The target was antibiotic biosynthesis monooxygenase, from bacteria.

Target sequence: MTEPRLVIWVEFTLQPGTREQFLDSVKRNAASSVQGEPGCRRFDVMVPQDGEDTVNLYEIYDDEAAFQAHLQTPHFAKFKSTVTEMILDQKIARLNVWENV

Starting nanobody sequence: QVQLVESGGGLVQAGGSLRLSCGASGTISKIDEMGWYRQASGKQRELVASITSDDSTNYADSVKGRFTISRDNAKNTVYLQMNSLKPEDTAVYYCKADLKRDGTEYQYWGQGTQVTVSS

Every structure and binding outcome here came from computation, and none from measurement.

## Variant 1: position 103

We began with Gly103 to Ser in the binder's CDR3, numbering sequentially along each chain. The glycine had no lasting contact with the target. Predicted affinity went up, and this became the running best. The serine hydrogen-bonded to the backbone of target Arg94, so a small polar side chain probably supplied an extra anchor.

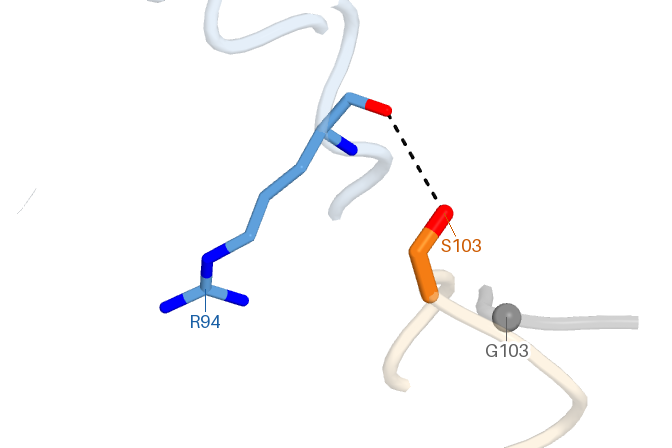
Gly103 to Ser beside target Arg94, with the old side chain gray, the new one orange and target residues blue. Only one of the repeated predictions is pictured each time, with dashes for its possible hydrogen bonds; some don't hold up in repeat predictions, and the text doesn't count them.

## Variant 2: position 105

Next came Glu105 to Phe. The binder's glutamate made a backbone-to-backbone hydrogen bond with target Ile92 and a salt bridge with target Arg94. The computed call was far worse, and we dropped it. No reliable bound structure emerged, but phenylalanine cannot form a salt bridge, which suggested that the charge pair mattered.

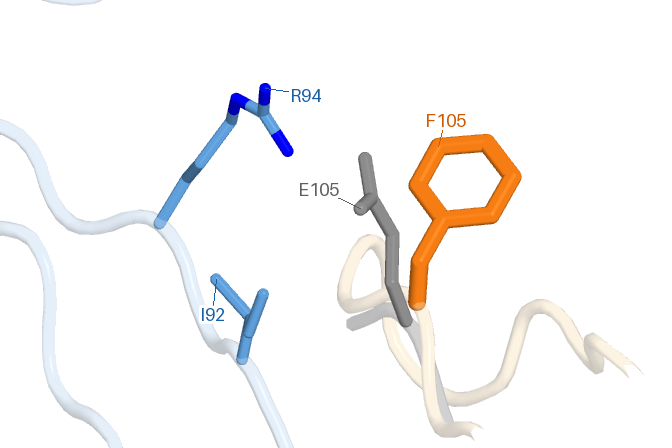
Glu105 to Phe, overlaid on the earlier pose, with target Ile92 and Arg94.

## Variant 3: position 106

Binder Tyr106 rested against target Lys91, and the substitution was Tyr106 to Phe. The prediction classed this variant as roughly affinity-preserving, so tyrosine stayed. Phenylalanine met the same lysine, suggesting that the ring was enough for that contact.

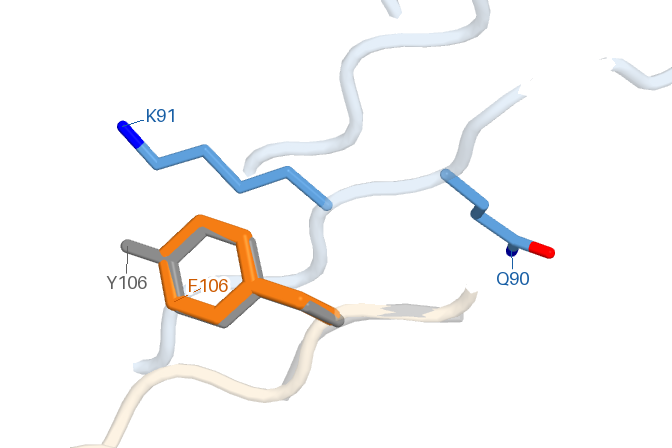
Tyr106 to Phe near target Gln90 and Lys91.

## Variant 4: positions 105, 106 and 108

Here we combined Glu105 to Gln, Tyr106 to Asp and Tyr108 to Leu. The original residues engaged target Ile92 and Arg94, Lys91, and Asp89, respectively. Modelled affinity fell far below the running best, and all were discarded. The binder could not be placed with confidence. A negative charge and two aromatic rings had left their positions together, so no single substitution could be blamed.

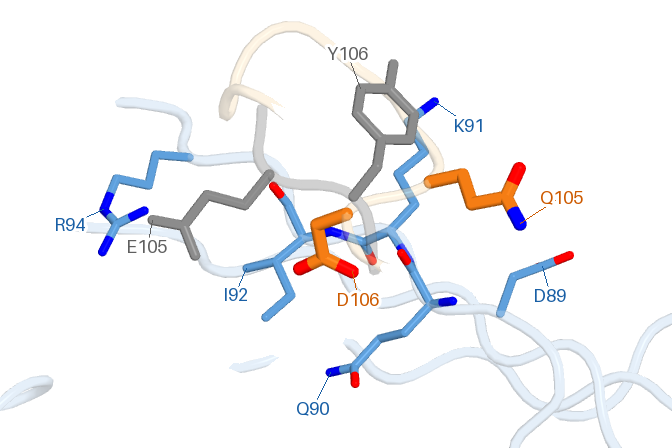
Glu105 to Gln and Tyr106 to Asp, overlaid on the earlier pose, with target Asp89, Gln90, Lys91, Ile92 and Arg94.

## Variant 5: position 29

Over in CDR1 we tried Ser29 to Phe, where the serine had no consistent partner on the target. Grafting this onto the running best improved its predicted grip, and we kept it. The phenylalanine had no consistent partner either, so the contacts did not explain the gain.

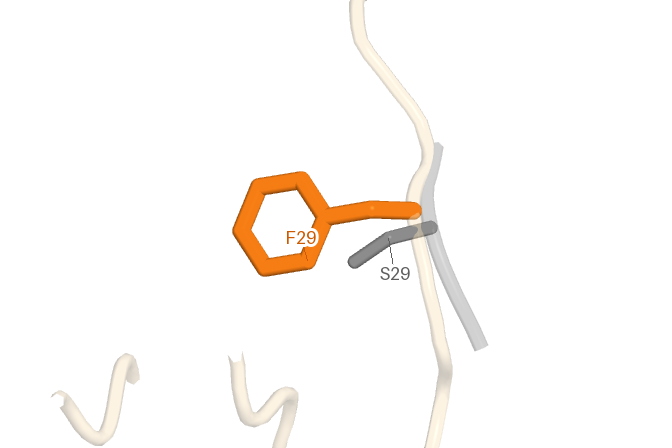
Ser29 to Phe, with no target residue near enough to draw.

## Variant 6: positions 103, 105 and 106

This variant carried Ser103 to Arg, Glu105 to Gln and Tyr106 to Leu. By now the serine only grazed target Ile92 and Arg94, while the glutamate held both and the tyrosine lay against target Lys91. Under these substitutions, expected affinity went down sharply, and none was retained. The bound arrangement was uncertain. Removing an acid and adding a base near target Arg94 was plausibly unfavorable, though the effects could not be separated.

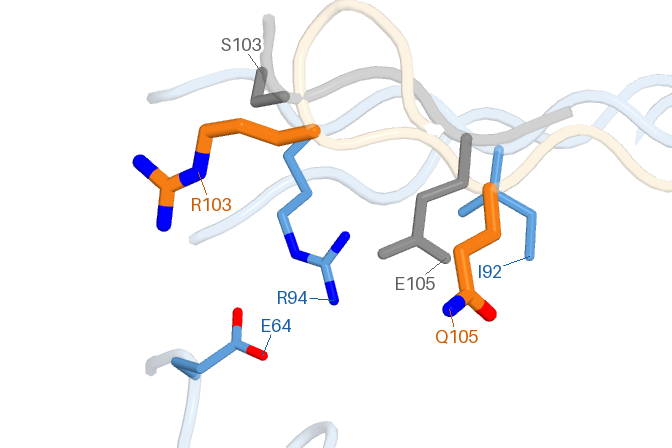
Glu105 to Gln and Ser103 to Arg, overlaid on the earlier pose, with target Glu64, Ile92 and Arg94.

## Variant 7: position 103

We then tested Ser103 to Ile, replacing that same light contact with target Ile92 and Arg94. Predicted affinity dropped steeply, so serine remained. Isoleucine did lean against target Arg94, and binder Arg45 gained contact with target Thr84. Added contact evidently was not enough; perhaps a branched, nonpolar side chain suited this spot poorly.

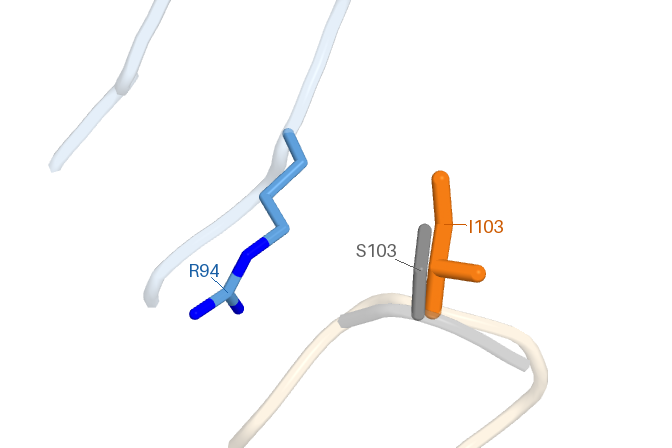
Ser103 to Ile beside target Arg94.

## Variant 8: position 103

Ser103 to Trp again replaced the serine that brushed target Ile92 and Arg94. The computed verdict was much worse, and we set it aside. There was no trustworthy complex to inspect, but together with isoleucine, the result suggested little tolerance for bulk here.

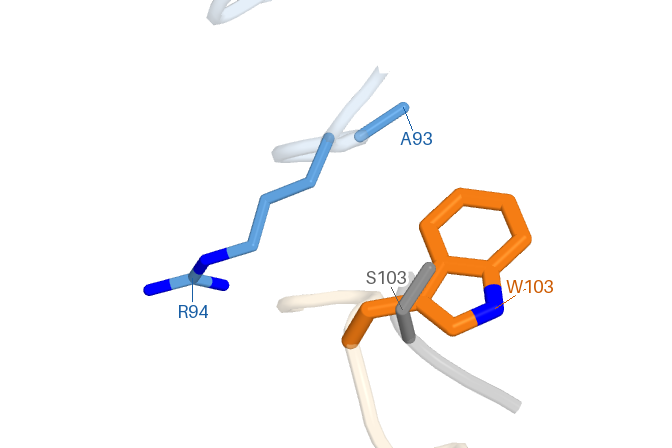
Ser103 to Trp, overlaid on the earlier pose, with target Ala93 and Arg94.

## Variant 9: position 101

Arg101 to Leu changed a CDR3 residue with no persistent target contact. The prediction marked it as affinity-lowering, so arginine stayed. Leucine made no persistent contact either, leaving the decline unexplained by the interface.

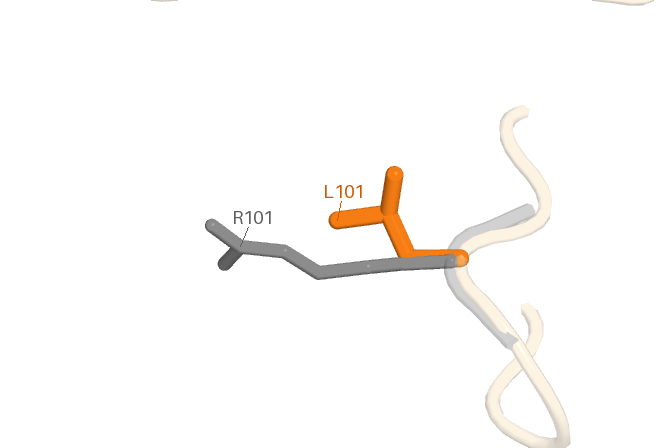
Arg101 to Leu, with no target residue within drawing range.

## Variant 10: position 105

Glu105 to Phe returned, now with Phe29 in the binder. The glutamate still bonded to the backbone of target Ile92 and paired with target Arg94. Modelled affinity decreased greatly relative to the running best, and glutamate was retained. Once more no dependable structure emerged, reinforcing the inference that this position needed its charge.

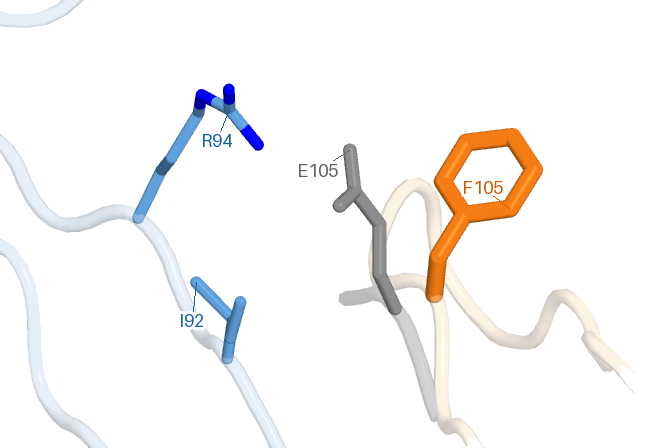
Glu105 to Phe, superimposed on the earlier pose, with target Ile92 and Arg94.

## Variant 11: positions 100, 102 and 107

Now we combined Lys100 to Thr, Asp102 to Gly and Gln107 to Met. The lysine and aspartate had no stable target contacts, while the glutamine made a backbone-to-backbone hydrogen bond with target Gln90. Adding these tightened the predicted grip, giving a new running best.

Methionine kept the backbone bond and also nestled against target Gln90, while Thr100 and Gly102 still had no stable contacts. Binder Ser103 now lay against target Arg94 and hydrogen-bonded to it through its own backbone. The flexible, nonpolar methionine may have fitted better, or the loop may have settled differently, but no substitution could be credited alone.

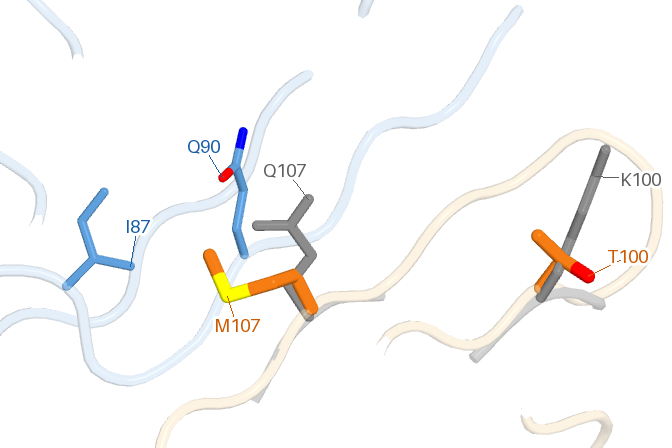
Gln107 to Met and Lys100 to Thr, with target Ile87 and Gln90.

## Variant 12: position 106

We revisited Tyr106 to Phe in this background, with the tyrosine still against target Lys91. Under this substitution, expected affinity went down, and we kept tyrosine. Phenylalanine preserved the lysine contact, but binder Ser103 lost its backbone bond to target Arg94. The earlier, neutral test had come before that backbone bond appeared, so the hydroxyl may have mattered only in the newer loop.

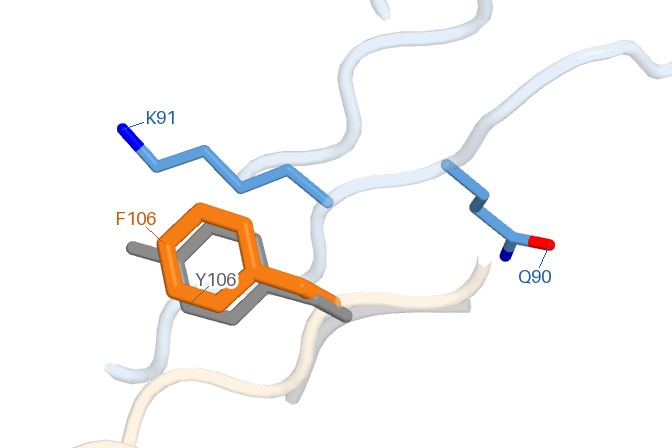
Tyr106 to Phe alongside target Gln90 and Lys91.

## Variant 13: positions 103, 106 and 108

Ser103 to Ile, Tyr106 to Phe and Tyr108 to Phe came together. The serine touched and hydrogen-bonded to target Arg94, and the tyrosines met target Lys91 and Asp89, respectively. Predicted affinity declined, and the set was dropped. All the new side chains touched the same partners, but the bond from position 103 was gone. The first two substitutions had each fared poorly alone, so we learned little about Phe108.

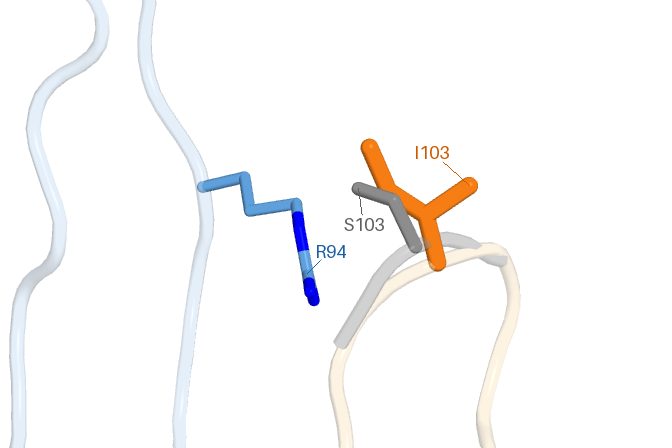
Ser103 to Ile next to target Arg94.

## Variant 14: position 107

Met107 to Arg replaced the residue that lay against target Gln90 and bonded to its backbone. The computed call was worse, so methionine stayed. Arginine kept both interactions and also reached target Ile92. However, binder Ser103 lost its hold on target Arg94, and binder Gln39 no longer pressed against target Glu85. The long, charged side chain may have shifted the binder, costing more than it added.

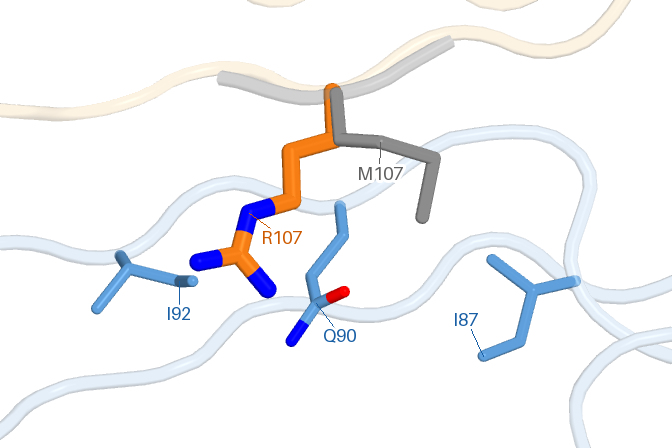
Met107 to Arg with target Ile87, Gln90 and Ile92.

## Variant 15: positions 103, 105 and 106

Here the substitutions were Ser103 to Gly, Glu105 to Leu and Tyr106 to Pro. The serine and glutamate both held target Arg94, the glutamate also bonded to target Ile92, and the tyrosine touched target Lys91. The prediction rated this variant strongly affinity-lowering, and it was discarded. No convincing complex formed in the model. The salt bridge was impossible, and proline tends to disrupt strand pairing, but their separate costs were unknown.

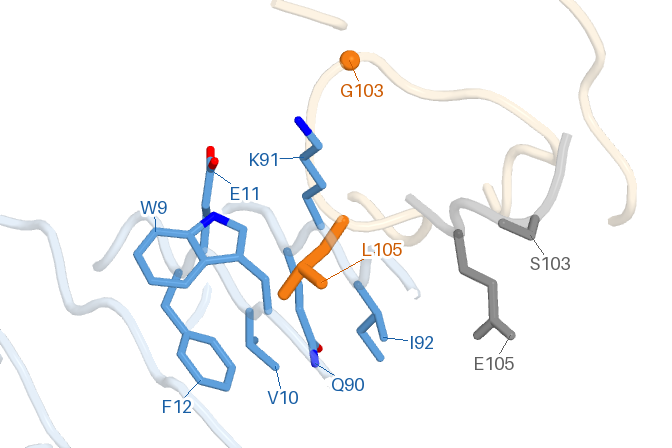
Glu105 to Leu and Ser103 to Gly, overlaid on the earlier pose, with target residues including Gln90, Lys91 and Ile92.

## Variant 16: position 104

Thr104 to Tyr changed a binder residue seated against target Lys91 and Ala93. Modelled affinity fell well below the running best, and threonine remained. Tyrosine touched the same residues, but neighboring Ser103 lost both its hydrogen bond and its close contact with target Arg94. The larger ring probably displaced this part of the loop.

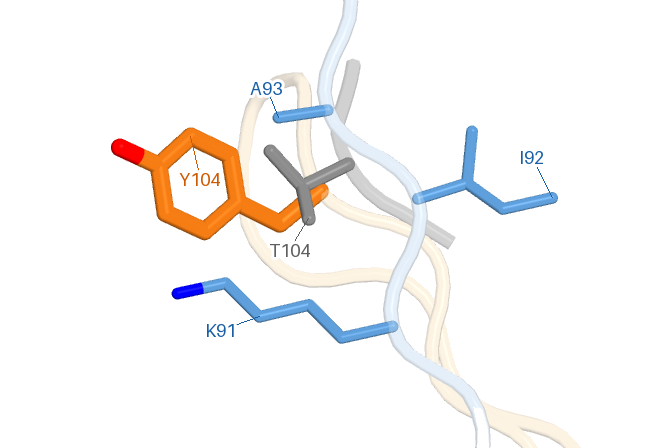
Thr104 to Tyr with target Lys91, Ile92 and Ala93.

## What the predictions favored

The overall best was variant 11, carrying Ser29 to Phe, Lys100 to Thr, Asp102 to Gly, Gly103 to Ser and Gln107 to Met. Its predicted binding was far better than the starting design's, and its interface was modelled with confidence.

Final sequence: QVQLVESGGGLVQAGGSLRLSCGASGTIFKIDEMGWYRQASGKQRELVASITSDDSTNYADSVKGRFTISRDNAKNTVYLQMNSLKPEDTAVYYCKADLTRGSTEYMYWGQGTQVTVSS

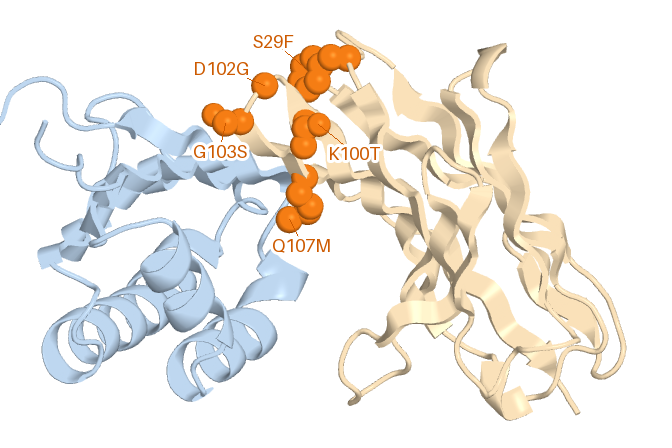
The final complex, with the target pale blue, the binder pale orange and side chains that differ from the start as orange spheres.

The predictions favored a CDR3 running alongside the target's strand, with binder Glu105, Met107 and framework Trp109 bonding backbone-to-backbone with target Ile92, Gln90 and Leu88. Binder Trp109 also met target Thr84, and binder Gln39 hydrogen-bonded to target Glu85, though neither binder position was varied.

For side chains, the models preferred glutamate at binder position 105 to pair with target Arg94, a small polar serine at 103, and a compact threonine at 104. They favored tyrosine at 106 against target Lys91, and methionine over arginine at 107. Tyr108, against target Asp89, was never changed alone. Phe29 and Arg101 were preferred for reasons the contacts did not reveal.

The changes to avoid, by these predictions, were removing the acid at 105, adding bulk at 103 or 104, and gaining a local contact at the expense of the binder's hold on target Arg94.